# Nanobody substitutions against the sulfur reduction protein DsrE

The target was DsrE, a bacterial sulfur reduction protein. The site addressed by the nanobody spanned parts of several helices and strands and the loops beside them, offering exposed backbone, small nonpolar patches and charges of both signs.

Target sequence: MSTVLITLREGPYGSEMPFTALKLAGTILAEHPQTAVRLFLVSDAVHCAVDQQTPPEGWPNIGEMLRDVIARGAEVKLCVTCVKARGLTYIPLIPGAGIGSMSDFSDWTVTSDRVISL

Starting nanobody (VHH): EVQLVESGGGLVQAGGSLRLSCAASGRTSSIHYMGWFRQAPGKERTFVARIVLSVGGTYYADSVKGRFTISRDNAKNTVYLQMNSLKPEDTAIYYCAALTYVKGRPPEFYWGQGTQVTVSS

Computed backbone of the complex, before any changes:
């Protein structure tokens, strides 16, 4: 059994990286069912976890992709400082997305077998 | 730290149904998800289904979608696999599995002892 940490630092709809990170997470969960998948969202990436996103028709819905990987077994945490700095403390998040401290980020980094930054 | 005990296996004719149970004990608050794998004779263990305990999200292998349903009873620390429309190719030892998460430690994957399911044609 192995553990993959995906760190994501870019916000939704301004770059392809959230789509790529969530696609990777979903693919690992499907093709490597004994691999633990963790996502730690920092900086503008914390916006990926805001509930009820409605992007233009034809765009991938990053919120729905995140909801899907959570439902399929990914563990997701948002940097608490990043959430507060962006005024998101009281904004509803996608169910199953949690808040993490720098201590949590540190623990995840040193206890994962692979760390991927996007 | 986490122990998993399966029950409910047995012999059933093709087209029939069985319900498997898996009771978790020990450090159950650390369990992130529980699920089922199966191992047919001479083959490797393959994924069947899992359920994320906090949100109830489910995921199924393509080969069982629409026929199998995983569910949970968090009060009993138990998950169930309802297997309908069984086929001979579903014959396998079914293993309960749990992924646990404890702060400061790597995630750990726990296995039960397995329960035999045999589907006769």
């Amino acid at each position: 059994m192995s553990t993959v940490l995906i760190t994501l630092r870019e916000g939704p709809y301004g770059s392809e990286m959230p789509f790529t990170a969530l696609k990777l997470a979903g693919t690992i969960l499907a093709e490597h069912p004994q691999t633990a998948v963790r996502l730690f969202l920092v900086s503008d990436a914390v916006h990926c976890a805001v509930d009820q996103q409605t992007p233009p028709e034809g765009w991938p819905n990053i919120g729905e992709m995140l909801r899907d990987v959570i439902a399929r077994g990914a563990e997701v945490k948002l940097c608490v400082t990043c959430v507060k700095a962006r005024g998101l403390t009281y904004i509803p998040l996608i169910p199953g997305a949690g808040i993490g401290s720098m201590s949590d980020f540190s623990d995840w980094t040193v206890t994962s077998d692979r760390v991927i930054s996007l | 730290e986490v122990q998993l005990v399966e029950s409910g296996g047995g012999l059933v004719q093709a087209g029939g149904s069985l319900r498997l149970s898996c009771a978790a004990s020990g450090r159950t608050s650390s369990i992130h998800y529980m699920g089922w794998f199966r191992q047919a004779p001479g083959k490797e263990r393959t994924f069947v289904a899992r359920i994320v305990l906090s949100v109830g999200g489910t995921y199924y292998a393509d080969s069982v979608k629409g026929r199998f349903t995983i569910s949970r009873d968090n009060a009993k620390n138990t998950v169930y696999l309802q297997m309908n429309s069984l086929k001979p190719e579903d014959t396998a030892i079914y293993y309960c599995a749990a992924l646990t998460y404890v702060k400061g430690r790597p995630p750990e994957f726990y296995w039960g002892q397995g329960t035999q399911v045999t589907v006769s044609s």

Residues are numbered sequentially along each chain, not by an antibody scheme. All structures and binding changes described here were computed, and none was measured in the lab.

In the starting model, the binder's CDR1 and CDR2 lay around target R72 and G73, framework residues F37, F47 and W111 covered the target loop at P33 and Q34, and CDR3 reached across the strands toward target D104. Each variant was made from and compared with the reference, meaning the best design up to that point.

## F to M at position 109

F109 in CDR3 rested against target M1 and Q34. Methionine was predicted to be tolerated, and the reference stayed as it was. M109 kept only the M1 contact, while binder L99 also came to touch M1, which may have offset the loss.

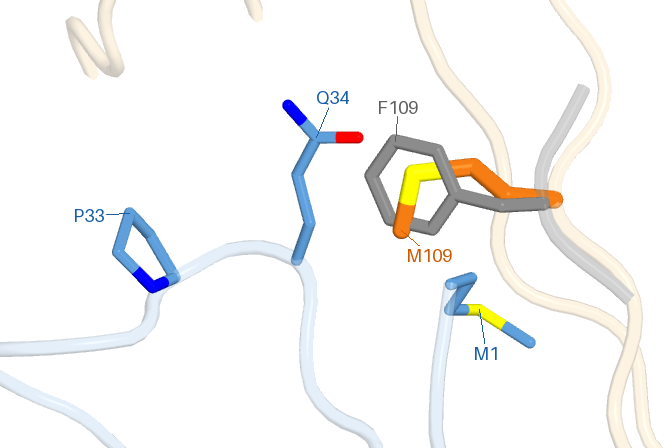
F to M at position 109, with the old side chain in gray, the new one in orange, and target M1, P33 and Q34 in blue. The close-ups each come from a single predicted structure, whose polar contacts are dashed; the text goes by what most predictions agree on, which may be fewer bonds.

## S to D at position 29

S29 in CDR1 had no lasting contact with the target. Aspartate brought neither a predicted gain nor a loss and was not kept. It also stayed clear of DsrE, probably too far away for its charge to matter.

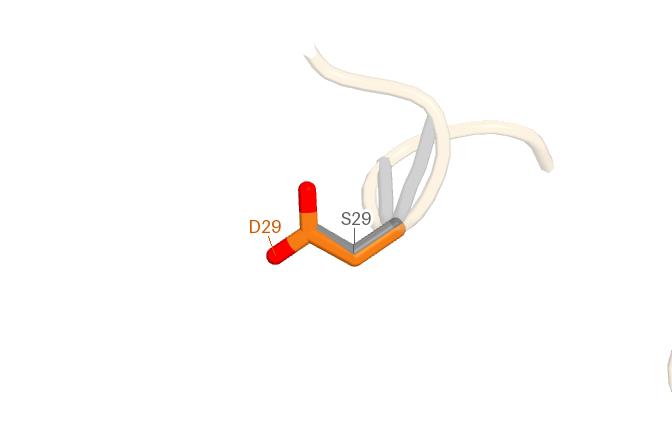
S to D at position 29, with no target residue near enough to be drawn.

## H to N at position 32 and G to S at position 57

H32 in CDR1 hydrogen-bonded to the backbone of target G73, and G57 in CDR2 grazed target A71. Together the substitutions gave a large predicted loss. The nanobody could no longer be placed with confidence. Asparagine may have fallen short of the backbone, or serine may have crowded the interface, but the pair did not separate these possibilities.

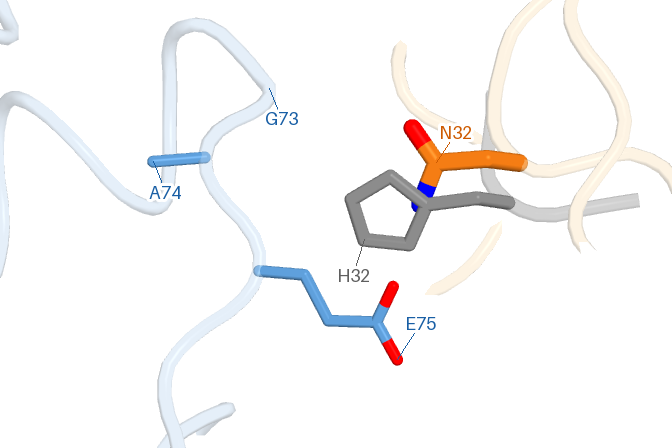
H to N at position 32, beside target G73, A74 and E75.

## K to Y at position 103

K103 in CDR3 formed a salt bridge with target D104. The tyrosine variant was a comparable predicted binder and was not adopted. Its ring lay against target D107, a turn further along the helix, so packing apparently made up for the ion pair.

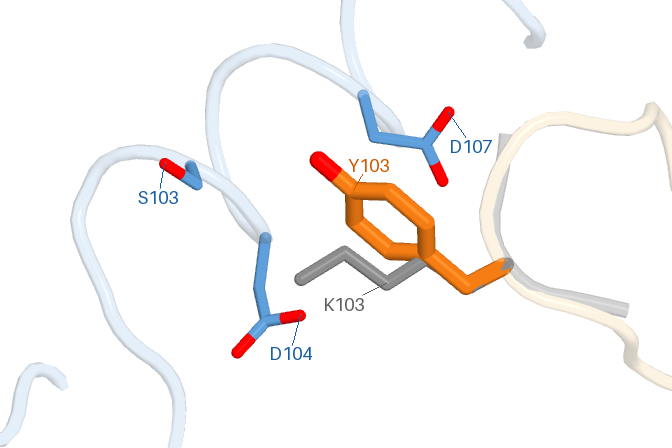
K to Y at position 103, near target S103, D104 and D107.

## G to V at position 57

Binder G57, in glancing contact with target A71, was here replaced alone. Valine was computed to be strongly unfavorable, and no reliable complex emerged. Both variants with a side chain here had fared badly, suggesting a need for glycine's small size or backbone freedom, though this did not show that the earlier N32 was harmless.

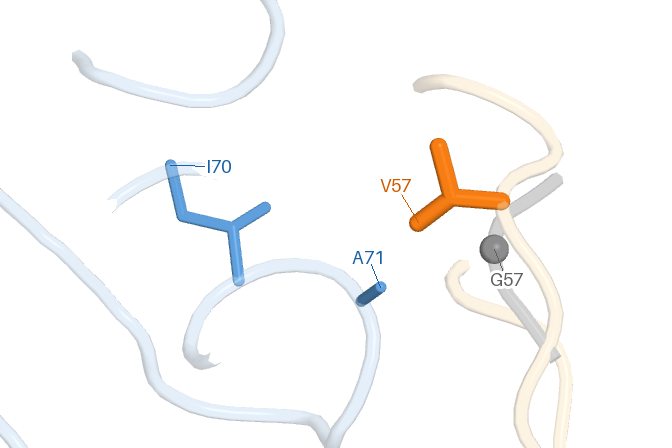
G to V at position 57, next to target I70 and A71.

## V to I at position 55

V55 in CDR2 leaned on target P95. Isoleucine was predicted to be tolerated, leaving the reference unchanged. The longer side chain touched target I70 instead, seemingly an even trade between nonpolar contacts.

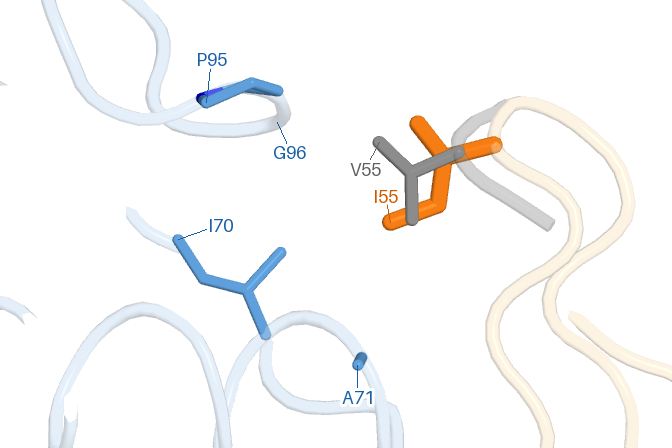
V to I at position 55, among target I70, A71, P95 and G96.

## R to S at position 50

R50 in CDR2 made hydrogen bonds to the backbone of target L29 and R72. With serine, the nanobody was a far poorer predicted binder, and its position on the target became uncertain. Arginine can donate hydrogen bonds to carbonyls on separate stretches of chain, a span that serine was presumably too short to cover.

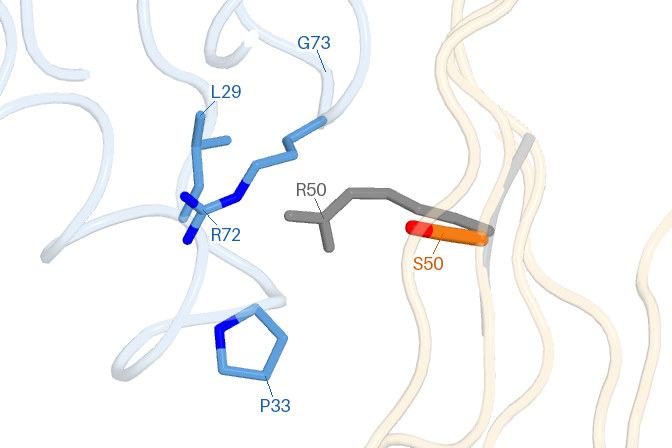
R to S at position 50, overlaid on the reference pose, with target L29, P33, R72 and G73.

## L to N at position 99 and Y to W at position 101

In CDR3, L99 sat against target A36 and Y101 against target E75. The pair was predicted to be severely damaging. W101 still met E75, whereas N99 only brushed target M1 and A36. Lost nonpolar packing at position 99 was a plausible cause, although the bulkier tryptophan could also have contributed.

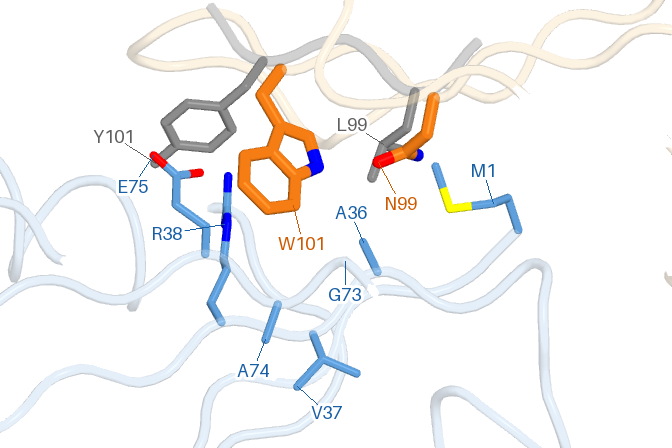
L to N at position 99 and Y to W at position 101, with target residues including M1, A36, R38 and E75.

## T to V at position 100 and F to M at position 109

T100 in CDR3 made no persistent target contact, while F109 touched target M1 and Q34. The combination produced a predicted gain and became the reference, carrying both substitutions forward.

V100 remained off the target, and binder M109 and L99 both touched target M1, just as with the methionine alone. Since that single change had been neutral, the gain appeared to need valine, by itself or together with M109. The contacts did not explain it, but exchanging a hydroxyl for a methyl group may have steadied CDR3.

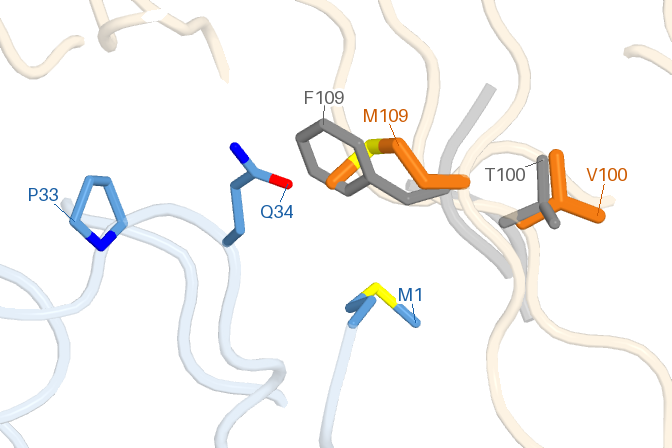
T to V at position 100 and F to M at position 109, with target M1, P33 and Q34.

## Y to H at position 33

Y33 in CDR1 lay against target G73. Histidine caused a large predicted loss and left no dependable binding arrangement. The smaller ring may have given up tyrosine's packing without reaching any new partner.

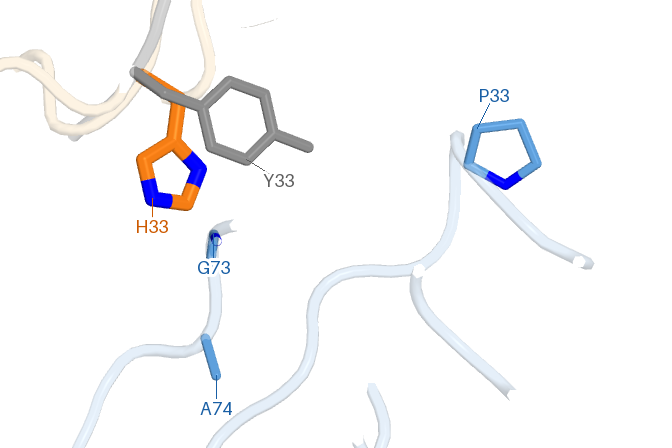
Y to H at position 33, superimposed on the reference pose, with target P33, G73 and A74.

## Y to R at position 33

The same binder tyrosine, still resting on target G73, was next replaced by arginine. This was computed to be favorable, and R33 joined V100 and M109 in the reference.

R33 hydrogen-bonded to the backbone of target P33, T35 and G73. Binder M109 picked up target Q34, while binder R50 lost a hydrogen bond to the P33 backbone. Arginine's length and spread of donors probably let it reach carbonyls that neither tyrosine nor histidine could engage.

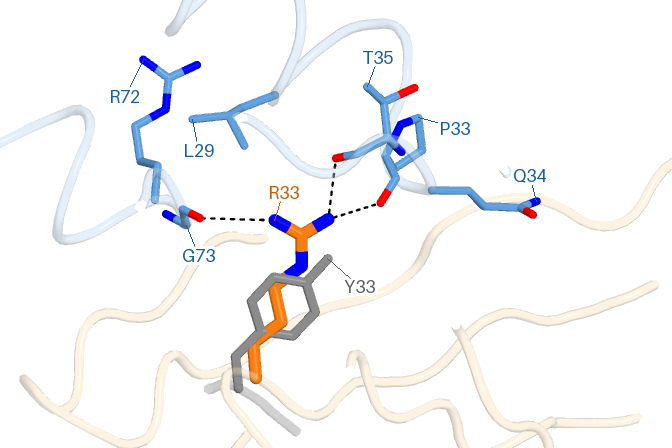
Y to R at position 33, with target L29, P33, Q34, T35, R72 and G73.

## L to Y at position 99 and P to D at position 107

Binder L99 contacted target M1 and A36, and P107 in CDR3 nestled against target T3, A36 and R38. The double variant was a much poorer predicted binder.

It nevertheless formed new polar contacts. Y99 hydrogen-bonded to the target P33 backbone, and D107 made a backbone hydrogen bond to T3 and a salt bridge with R38, though it lay near the negative charge of target E75. Binder Y101 moved from E75 to target W108, and binder H32 and R33 lost their bonds to the backbone of G73 and P33, respectively. The rearrangement seemed to cost more than the new bonds supplied, but neither substitution could be blamed alone.

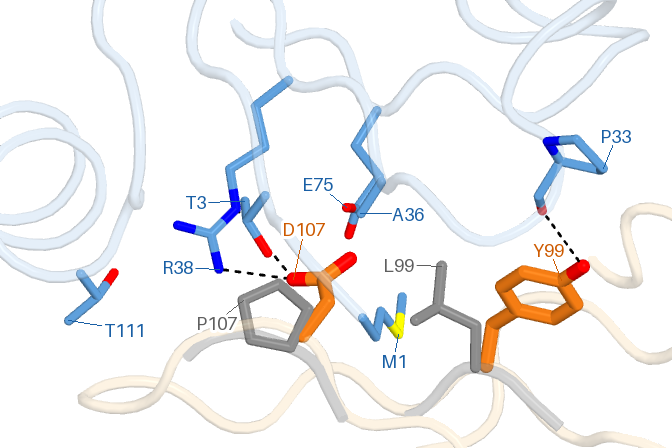
L to Y at position 99 and P to D at position 107, with target residues including T3, P33, A36, R38 and E75.

## L to F at position 99 and G to N at position 104

Binder L99 again started against target M1 and A36, while G104 in CDR3 skimmed target D107 and T111. The predicted loss was large. F99 retained only M1, and N104 made a backbone hydrogen bond to D107. Once more, binder H32 and R33 lost their bonds to target G73 and P33. Both variants with a ring at position 99 shared this pattern, hinting that bulk there displaced CDR1, although each carried a second substitution.

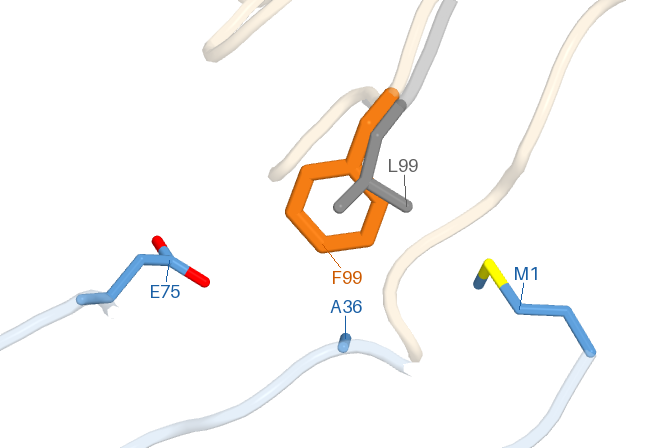
L to F at position 99, beside target M1, A36 and E75.

## V to S at position 102

V102 in CDR3 had no stable partner on the target. Serine was computed to be neutral and was not carried forward. It found no partner either, so this side chain probably mattered little to the interface.

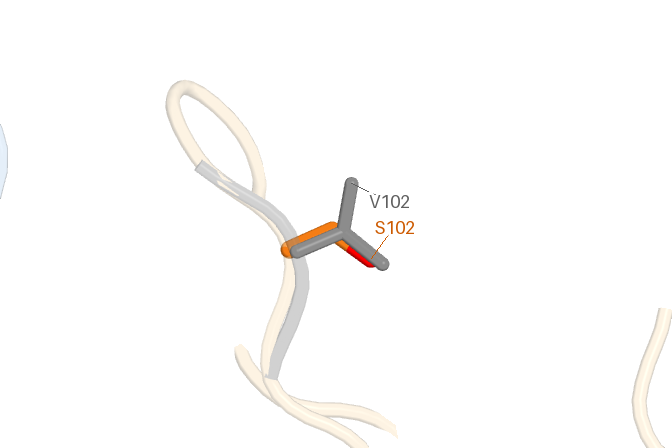
V to S at position 102, with no target residue within drawing distance.

## Y to E at position 101

Binder Y101 lay against target E75. Glutamate was predicted to be advantageous, and the reference now held R33, V100, E101 and M109.

E101 formed a salt bridge with target R38, and binder R50 regained its hydrogen bond to the target P33 backbone. The new carboxylate also sat near the like-charged E75, but the added interactions apparently outweighed that repulsion.

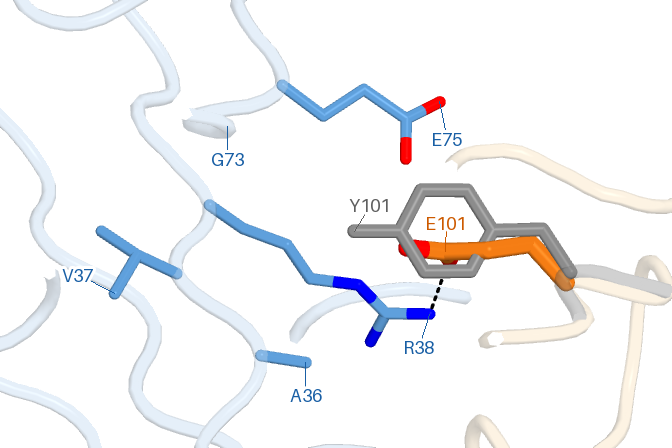
Y to E at position 101, with target A36, V37, R38, G73 and E75.

## E to R at position 101

This substitution reversed the charge of binder E101, which paired with target R38 close to E75. Arginine was predicted to be tolerated, and the reference kept glutamate.

R101 packed against E75 and binder P106 gained contact with target T111, while binder K103 lost its salt bridge to D104 and P107 its contact with A36. With opposite target charges side by side, position 101 seemed able to accommodate either sign, so the salt bridge to R38 did not look essential.

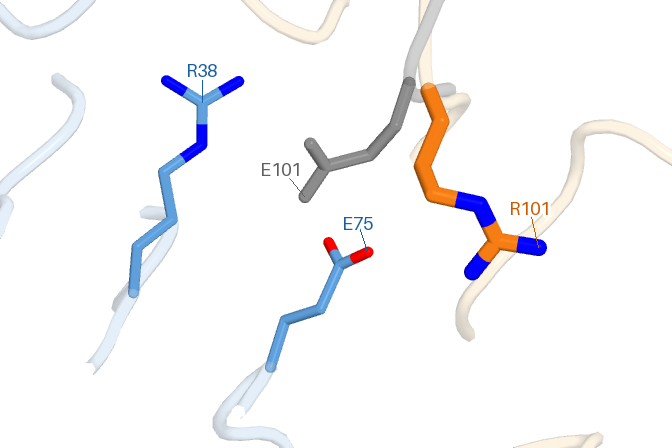
E to R at position 101, with target R38 and E75.

## R to D at position 33

In the reference, binder R33 hydrogen-bonded to the backbone of target P33 and T35. Aspartate was predicted to be highly damaging, and the complex could not be modelled with confidence. A short, negative side chain would be expected to lack both the reach and the donors for these carbonyls, and might repel them.

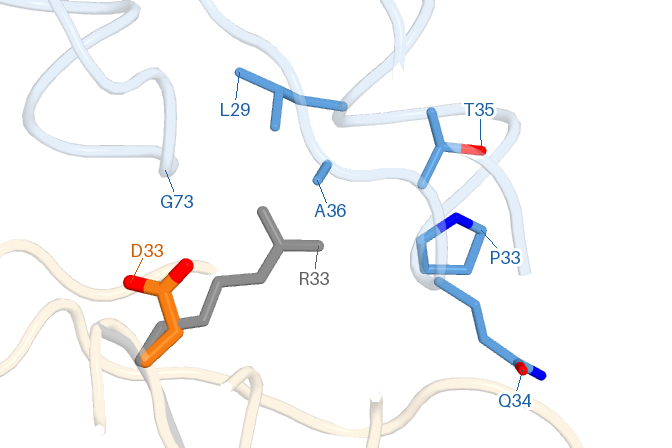
R to D at position 33, laid over the reference pose, with target L29, P33, Q34, T35, A36 and G73.

## The resulting design and its interface

The best design combined Y to R at position 33, T to V at position 100, Y to E at position 101 and F to M at position 109. It was a far better predicted binder than the start, with a confidently modelled interface.

Final nanobody: EVQLVESGGGLVQAGGSLRLSCAASGRTSSIHRMGWFRQAPGKERTFVARIVLSVGGTYYADSVKGRFTISRDNAKNTVYLQMNSLKPEDTAIYYCAALVEVKGRPPEMYWGQGTQVTVSS

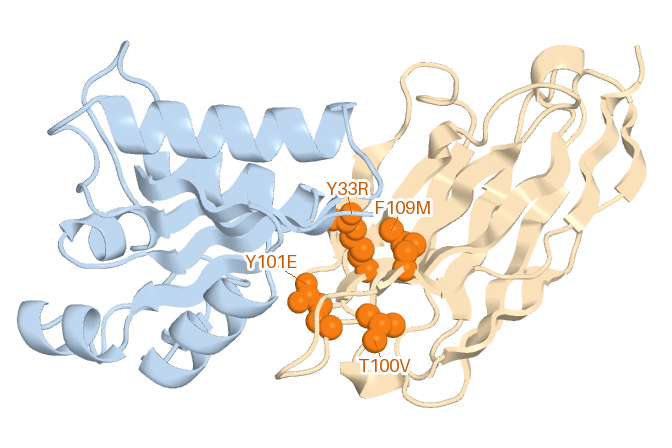
The whole final complex, with the target in pale blue, the binder in pale orange and the side chains that differ from the start as orange spheres.

Above all, the predictions favored long hydrogen-bond donors facing the target's exposed backbone. Binder R33 engaged target P33 and T35, and binder R50 engaged L29, P33 and R72, with H32 bonding to G73 alongside. Binder F37, F47 and W111 covered the target loop at P33 and Q34, and Y59 lay on target A30 and R72, though these binder residues were never varied.

In CDR3, the favored arrangement had leucine at position 99 against target M1 and A36, proline at 107 on the strands, and V100 together with M109. At position 101, glutamate was preferred to tyrosine, and arginine did about as well as glutamate. Positions 29, 55, 102 and 103 each accepted the one alternative tried.

The predictions argued against histidine or aspartate at binder position 33, serine at 50 and a side chain at 57. Polar or aromatic replacements for L99 also looked risky, although they were only tested in pairs. New polar contacts were not enough in variants that disturbed the CDR1 hydrogen bonds to the target backbone.